# Substitutions in a minibinder against a Flavobacteriaceae lipocalin family protein

The target was a lipocalin family protein from Flavobacteriaceae.

Target sequence: MLLTFVSACSSDDDNNNNESDGTLVGTWIGVSSTFNGQNSGVPDNSIVKFTADNRTEFVYEGFGNNGEDITEYGDWSKNGSTLTITWDDADPGFENYILNITELTESSLKWETEISGEGTLTEAFIKQ

Starting binder sequence: SVPFKAVILKLMRLMSKGKKEETRKFIEEYVTDDDEDMFLKSMQFVVAVTGNENVKRIYEELQ

The two are predicted to dock like this:
């Protein structure tokens, strides 16, 4: 008498150790934003990309003088819900952009940041 | 250079406080003719979010 029990397989998968980091990797399309709870439309950074080698691109679609896209490049680092962007070519005092991730699933990314003395900006994205 | 997100955030801070001269200096130092449409879109965004017509008026005075 032989019972099959291989269907209850438990793999020790390192991806579970930092699931949120792996879930962040990909291309995200902006869908909404708020400032102090008021709708502000699609985020200015309407496409954001994170790669497994800790690189990031923030794309500002149509922000160029002739309607071209503008892209800012940097490194990303995530510690729990805190996402830090370090810009490649920033002047002193503008190197870091700190985001608090409020939702991260395989299809949804939301974050917020404080604009010093002014209020809270939230941005929401779906995975491409 | 100053990342575009940092430009938007700085503009929101300066303009919401009515810091006209400081806003003018920031624009003149970091916004070039090649960046004008991005800056206009950013100012329109700040006006829409905050209701601050001074943002738009300051930009128009600097043209």
């Amino acid at each position: 008498m032989l019972l099959t029990f291989v269907s209850a397989c438990s793999s020790d998968d390192d991806n579970n150790n930092n699931e949120s980091d792996g879930t962040l990797v990909g291309t995200w399309i902006g869908v909404s934003s708020t400032f102090n709870g008021q709708n502000s439309g699609v985020p200015d950074n309407s496409i954001v990309k994170f790669t497994a080698d800790n690189r990031t691109e923030f794309v500002y679609e149509g922000f160029g003088n002739n309607g071209e896209d503008i892209t800012e490049y940097g490194d990303w680092s995530k510690n729990g819900s805190t996402l830090t962007i370090t810009w490649d070519d920033a002047d002193p005092g503008f190197e870091n952009y700190i985001l608090n991730i409020t939702e991260l699933t395989e299809s949804s990314l939301k974050w917020e940041t404080e604009i010093s003395g002014e209020g809270t900006l939230t941005e929401a994205f779906i995975k491409q | 250079s100053v990342p575009f997100k940092a430009v938007i955030l700085k503009l929101m801070r300066l303009m919401s406080k009515g810091k006209k001269e400081e806003t003018r200096k920031f624009i003149e130092e970091y916004v070039t003719d090649d960046d004008e449409d991005m800056f206009l879109k950013s100012m329109q965004f700040v006006v829409a979010v905050t209701g601050n017509e001074n943002v738009k008026r300051i930009y128009e005075e600097l043209q």

Every structure and every effect on binding described here came from computation rather than experiment.

1. Together, S16L and D37G yielded a binder predicted to grip the target far more firmly than the starting sequence did. In binder helix 1, Ser16 had hydrogen-bonded to target Glu118, whereas leucine lay against both Glu118 and Phe35, plausibly extending the nonpolar interface. In helix 3, Gly37 gave up the aspartate's packing against target Asn65 but kept the backbone hydrogen bond. The binder also shifted, and its Lys5 gained a salt bridge to target Asp44. Neither substitution could be credited alone, and both entered the parent sequence for the next step.

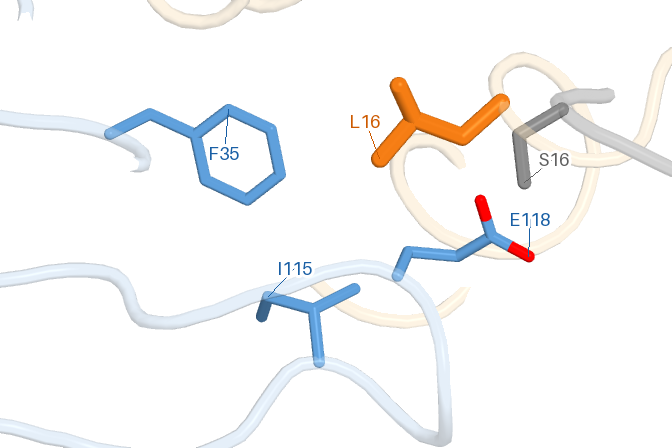
S16L, with the old side chain in gray, the new one in orange, and target Phe35, Ile115 and Glu118 in blue. Each close-up shows one of several predicted models, with close polar atoms joined by dashes; the text follows the consensus of the predictions, so the two can differ.

2. Upon substitution with V2Y and P3H, the complex was predicted to form far less readily. Binder Tyr2 touched target Phe94, as valine had. Binder Pro3 had rested against target Trp87, Ala90 and Phe94; histidine lost Phe94 but hydrogen-bonded to Glu72. Neighboring binder residues Ser1, Phe4 and Lys5 each lost contact with a partner, suggesting that the new bond did not repay a disturbed N-terminus. The parent sequence was retained.

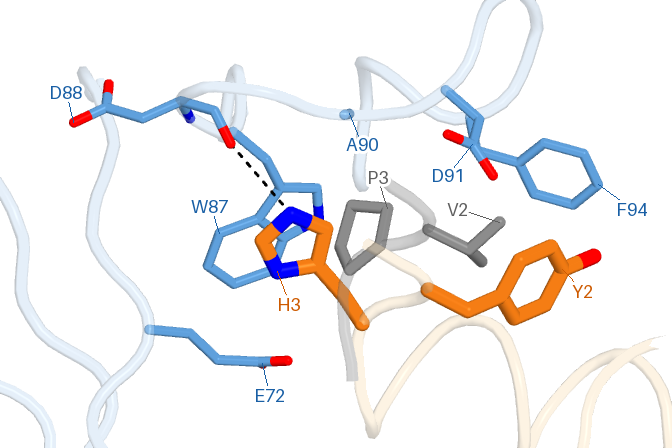
P3H and V2Y beside target Glu72, Trp87, Ala90 and Phe94.

3. The F45V variant was predicted to bind far less tightly than the parent sequence and was set aside. In binder helix 3, Phe45 had covered target Pro43, Asp44 and Phe63. With valine there, the binder could not be placed reliably on the target. This single substitution suggested that a short, branched side chain could not fill the space occupied by the aromatic ring.

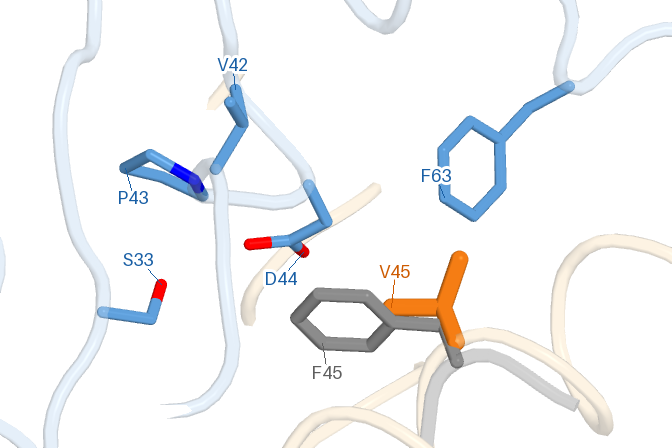
F45V, superimposed on the parent pose, with target Pro43, Asp44 and Phe63.

4. With M12K and V49W, predicted affinity declined steeply, and the parent sequence stood. Binder Met12 had nestled against target Phe35 and Ile115, while binder Val49 only grazed target Ser33, Phe35, Ser40 and Leu121. No dependable model of the new complex emerged. A charge on a nonpolar patch or crowding by tryptophan could have been responsible.

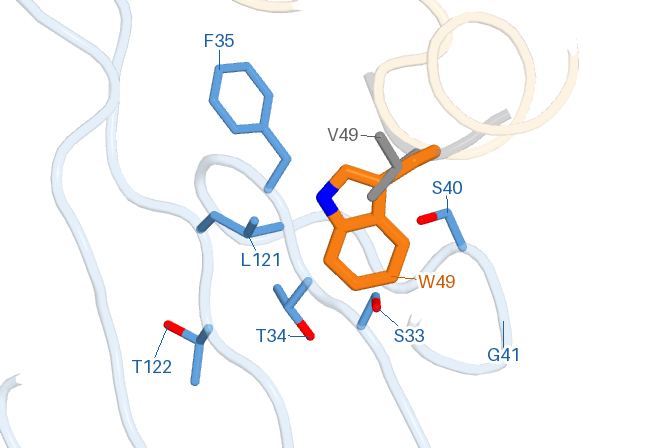
V49W, superimposed on the parent pose, with target Ser33, Phe35, Ser40 and Leu121.

5. For the variant with F4Q and K5L, binding was expected to be much weaker than that of the parent sequence. Binder Phe4 had contacted target Tyr60, Phe63 and Ile70, and binder Lys5 had formed salt bridges with target Asp44 and Glu123 and a hydrogen bond with Asn45. Glutamine offered less nonpolar surface and leucine no charge, so either might explain why no convincing bound arrangement was found. Neither was kept.

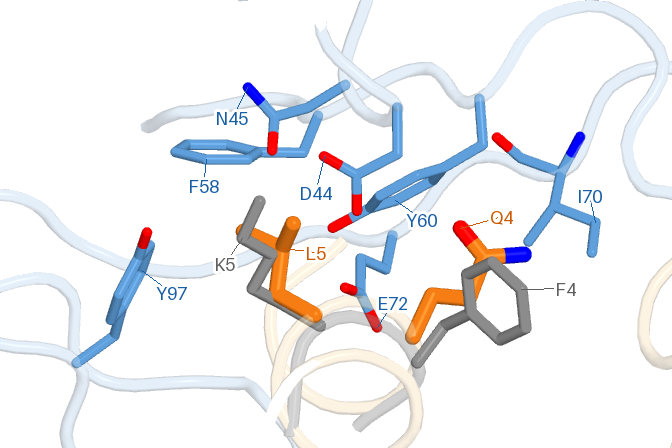
K5L and F4Q, overlaid on the parent pose, near target Asp44, Asn45, Tyr60 and Ile70.

6. S1M and T50S were predicted to leave the binder far less able to bind the target, and both were dropped. Binder Met1 preserved the backbone hydrogen bonds to target Asp89 and Asp91 but lacked the serine hydroxyl that had bonded to the Asp89 backbone. Binder Ser50 only brushed target Phe35, where threonine, with its extra methyl group, had packed. Binder Phe4 and Phe45 also lost some packing, so the cost may have been spread across the interface.

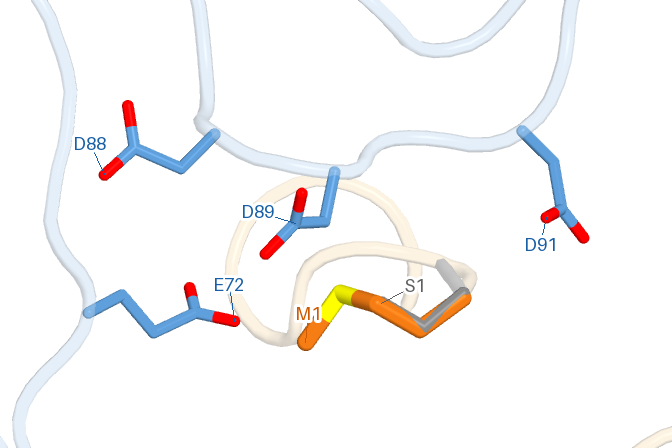
S1M beside target Glu72, Asp88, Asp89 and Asp91.

7. D33Q with F45T yielded a binder computed to grip the target much less firmly than the parent sequence, which remained in place. Binder position 33 made no lasting contact before or after. Thr45 made none either, forfeiting the phenylalanine's hold on target Pro43, Asp44 and Phe63, and the binder moved. In view of step 3, loss of the ring was the likelier cause.

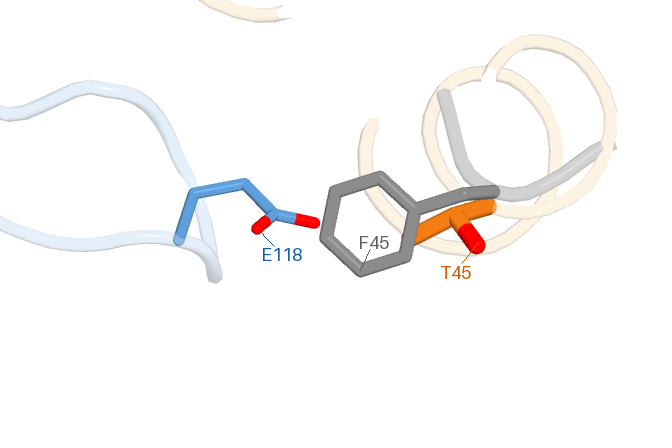
F45T, with the parent binder overlaid on the new pose and target Glu118 drawn.

8. Upon introduction of P3I and G37D, the modelled complex formed far less readily, and neither substitution was carried forward. Binder Pro3 had sat against target Trp87, Ala90 and Phe94, and the backbone of binder Gly37 had bonded to target Asn65. The variant's placement was too uncertain for contacts to be assigned. It may have missed the rigidity of proline, although restoring Asp37 also undid part of step 1.

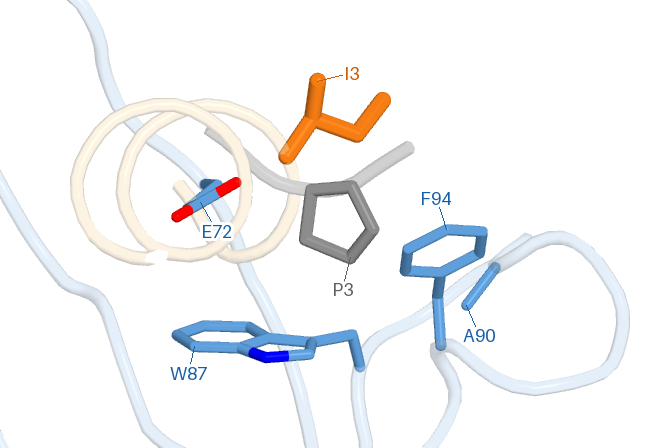
P3I, superimposed on the parent pose, with target Trp87, Ala90 and Phe94.

9. The variant carrying P3V and K5M was predicted to bind much less tightly than the parent sequence and was discarded. Again, no trustworthy arrangement emerged. Methionine resembles lysine in length but could not reproduce the salt bridges from binder Lys5 to target Asp44 and Glu123. That reading agreed with step 5, but the simultaneous loss of binder Pro3 left the cause unresolved.

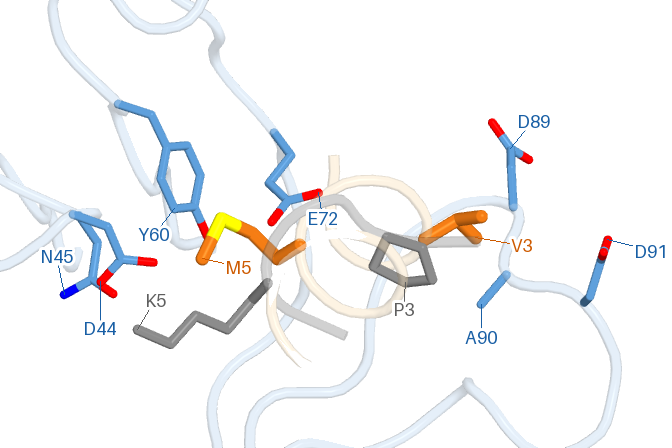
K5M and P3V, overlaid on the parent pose, near target Asp44, Asn45, Tyr60 and Ala90.

10. With L9Y and M12I, computed affinity fell far below that of the parent sequence, which was kept. Binder Leu9 had leaned on target Tyr97; tyrosine instead reached Glu114 and Ile115 and hydrogen-bonded to the backbone of Glu114 and Ser116. Binder Ile12 retained the methionine's partners, target Phe35 and Ile115. Despite new backbone bonds elsewhere, binder Lys5 lost contact with target Tyr60 and Glu72, and binder Lys17 lost its bond to target Ser116. The added interactions may have displaced more useful ones.

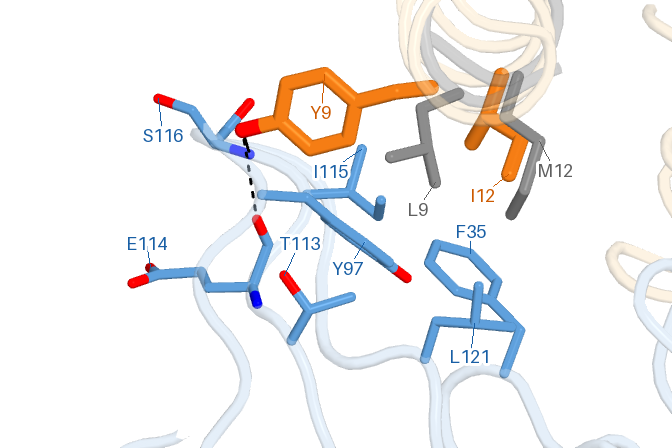
L9Y and M12I among target Phe35, Tyr97, Glu114, Ile115 and Ser116.

11. For the E36G variant, binding was expected to be far weaker than for the parent sequence, so glutamate stayed. Binder Glu36 had only skimmed target Asn65. With glycine, that contact faded, the binder shifted, and its Asp34 lost a backbone hydrogen bond to Asn65. Such light contact hardly explained so large an effect; flexible glycine may have loosened the start of helix 3.

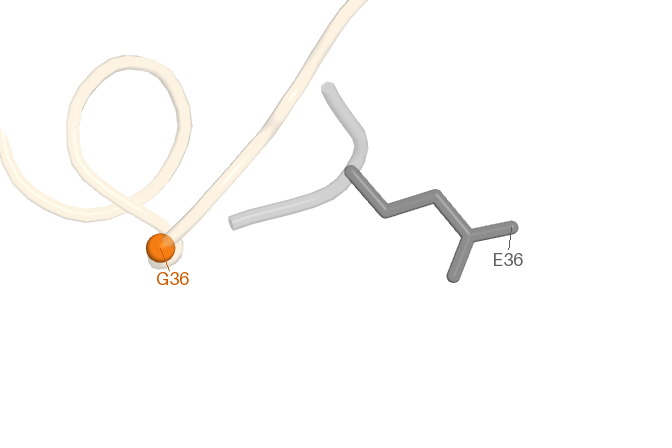
E36G, with the parent binder overlaid on the new pose and no target residue near enough to draw.

12. F4W and K41R were computed to leave the binder much less able to bind, and the parent sequence was unchanged. Binder Phe4 and Lys41 had both touched target Phe63, with Phe4 also meeting Tyr60 and Ile70. The variant could not be positioned with confidence. Both new side chains were larger, making crowding near target Phe63 a plausible explanation.

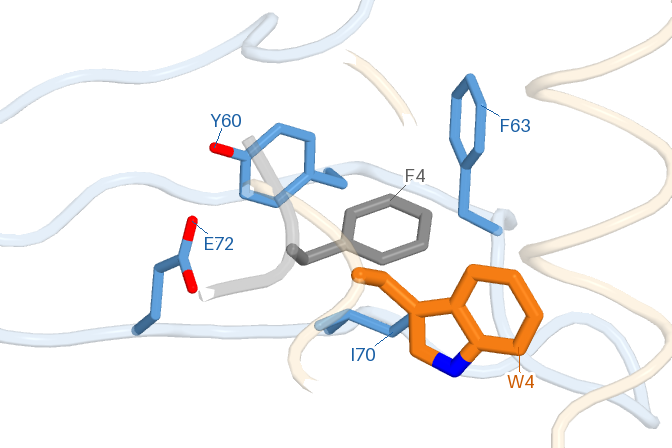
F4W, superimposed on the parent pose, with target Tyr60, Phe63, Ile70 and Glu72.

13. S1W with F45K yielded a binder predicted to grip far less firmly than the parent sequence, and it was rejected. Binder Trp1 lay against target Glu72 and Asp89 but lost the serine's hydrogen bonds to Asp89. Binder Lys45 bonded to the backbone of target Val42 in place of the ring's packing on Pro43, Asp44 and Phe63. As in steps 3 and 7, removing Phe45 probably contributed, though the tryptophan may also have done harm.

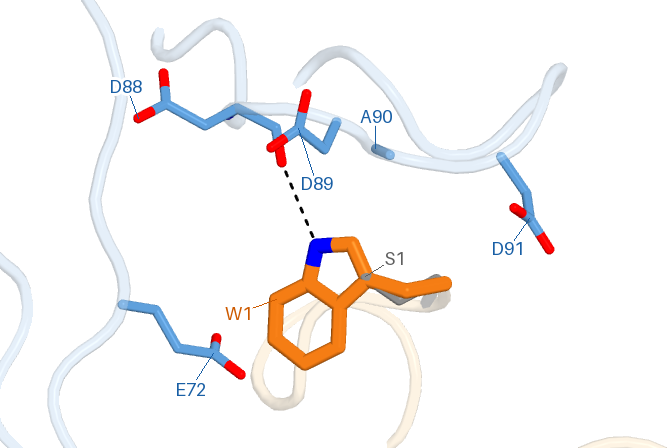
S1W beside target Glu72, Asp89, Ala90 and Asp91.

14. Upon the D35T substitution, the complex was predicted to form more readily. This binder loop position made only glancing contact with target Asn65 as either residue. Elsewhere, binder Asp33 gained a backbone hydrogen bond to Asn65 while binder Met38 lost one, and contacts around binder Phe4 and Lys5 were rearranged. These exchanges gave no clear explanation, although removing a negative charge from an acidic loop may have eased repulsion. Thr35 joined the parent sequence.

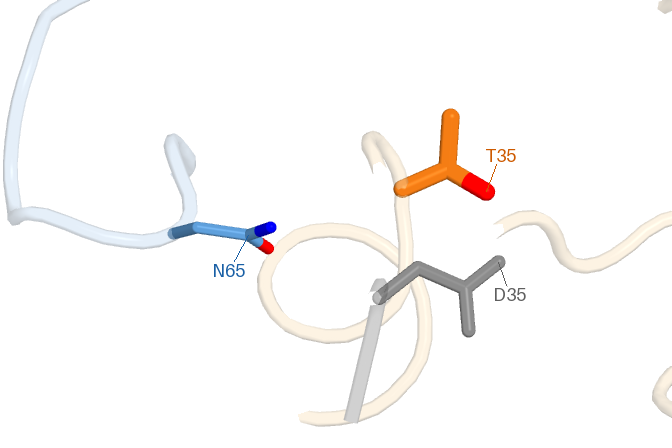
D35T near target Asn65, with the parent binder overlaid on the new pose.

15. The variant with F4V and I8V was predicted to bind more tightly and became the parent sequence. Although smaller than phenylalanine, binder Val4 kept target Tyr60, Ile70 and Glu72 as partners and added Phe63. Binder Val8 still touched target Asp44 but no longer reached Tyr60. Smaller side chains may have let helix 1 settle more comfortably, but the contribution of each substitution was not isolated.

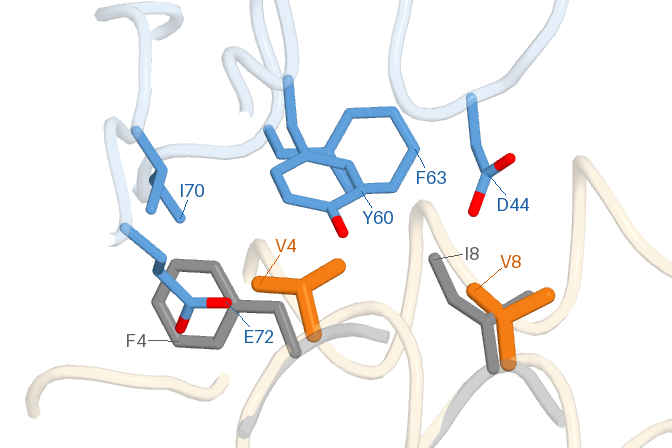
F4V and I8V among target Asp44, Tyr60, Phe63, Ile70 and Glu72.

16. With G51N, predicted affinity showed no real departure from that of the parent sequence. Binder Gly51 had scarcely reached target Gln38, whereas asparagine packed against it, and binder Met12 gained contact with target Leu121. The extra contact from this loop apparently added little, and glycine was retained.

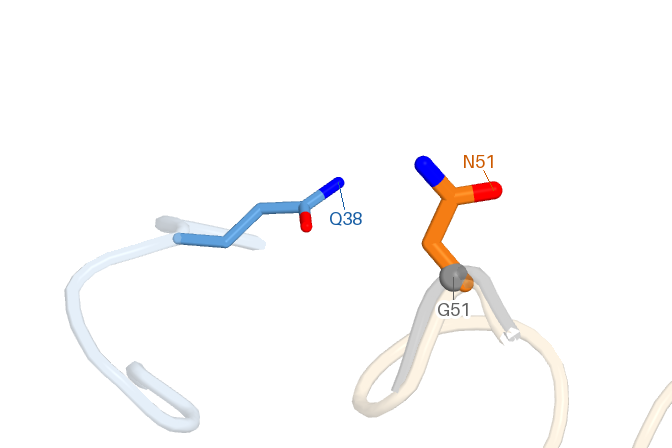
G51N beside target Gln38.

17. For the variant with D34E and E36K, binding was expected to be on par with that of the parent sequence, and neither was adopted. Binder position 34 remained in faint contact with target Asn65. Binder Lys36 lost the glutamate's backbone hydrogen bond to Asn65, while binder Arg13 gained a bond to target Ser116. Tolerance of a reversed charge suggested that the loss in step 11 owed more to glycine's flexibility than to the missing carboxylate.

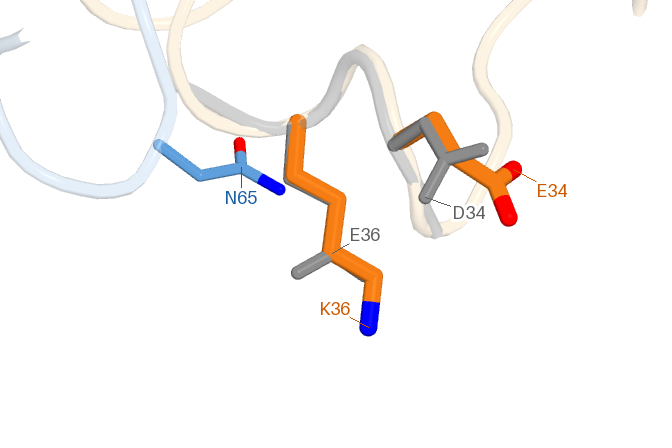
E36K and D34E near target Asn65.

18. S1G and V49I were predicted to leave the binder about as able to bind as before, so the parent sequence stood. Binder Gly1 kept the backbone hydrogen bonds to target Asp89 and Asp91, which required no side chain. Binder Ile49 extended the valine's contacts from target Ser33 and Ser40 to Thr34, Phe35 and Leu121. Lost packing by binder Val8 and Phe45 may have offset that gain.

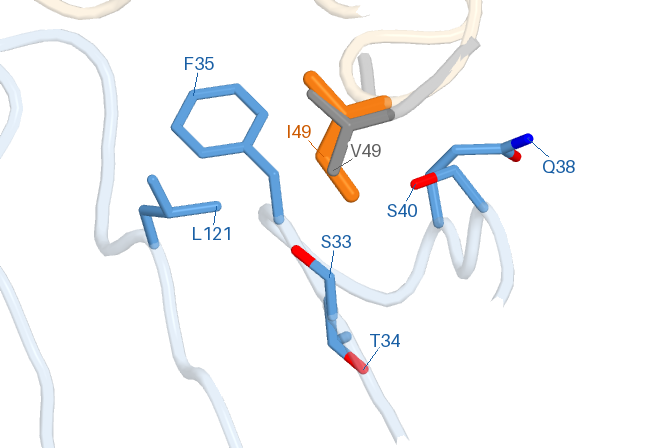
V49I among target Ser33, Thr34, Phe35, Ser40 and Leu121.

The best design overall was the variant from step 15, which carried F4V, I8V, S16L, D35T and D37G. It was predicted to bind far more tightly than the starting sequence, and its interface was modelled with confidence.

Final binder sequence: SVPVKAVVLKLMRLMLKGKKEETRKFIEEYVTDDTEGMFLKSMQFVVAVTGNENVKRIYEELQ

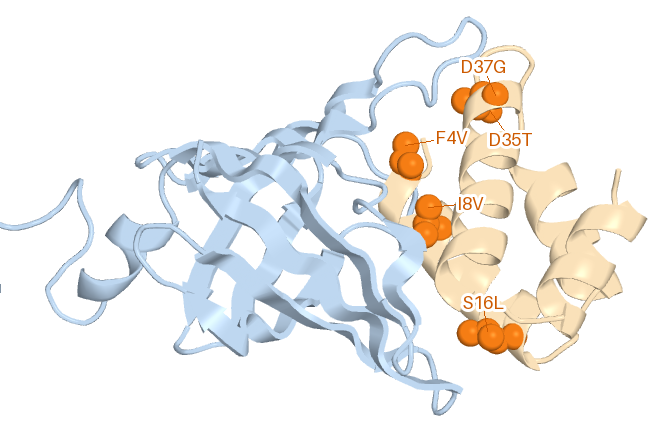
The whole final complex, with the target in pale blue, the binder in pale orange, and side chains that differ from the start as orange spheres.

The predictions favored a binder that engaged this target through its N-terminus and helices 1 and 3. The clearest side-chain preference was for aromatic Phe45 against target Pro43 and Asp44. Paired substitutions, which gave less direct evidence, favored binder Pro3 against target Trp87 and Ala90, a compact valine at binder position 4 against target Tyr60, Phe63 and Ile70, and positively charged Lys5 near target Asp44 and Glu123. They also favored nonpolar residues along helix 1: Val8 beside target Asp44, Leu9 on target Tyr97, and Met12 and Leu16 on target Phe35.

Binder position 1 and the stretch from 33 to 38 worked largely through backbone hydrogen bonds. Serine or glycine suited position 1, while the stretch facing target Asn65 fared best with Thr35, Gly37 and a helix-compatible residue at 36. The predictions argued most directly against shrinking Phe45 or placing glycine at 36. With less certainty, they also disfavored replacing Pro3 or Lys5, putting a charge at 12 or 45, and introducing bulky side chains at binder positions 1, 4, 9 or 49.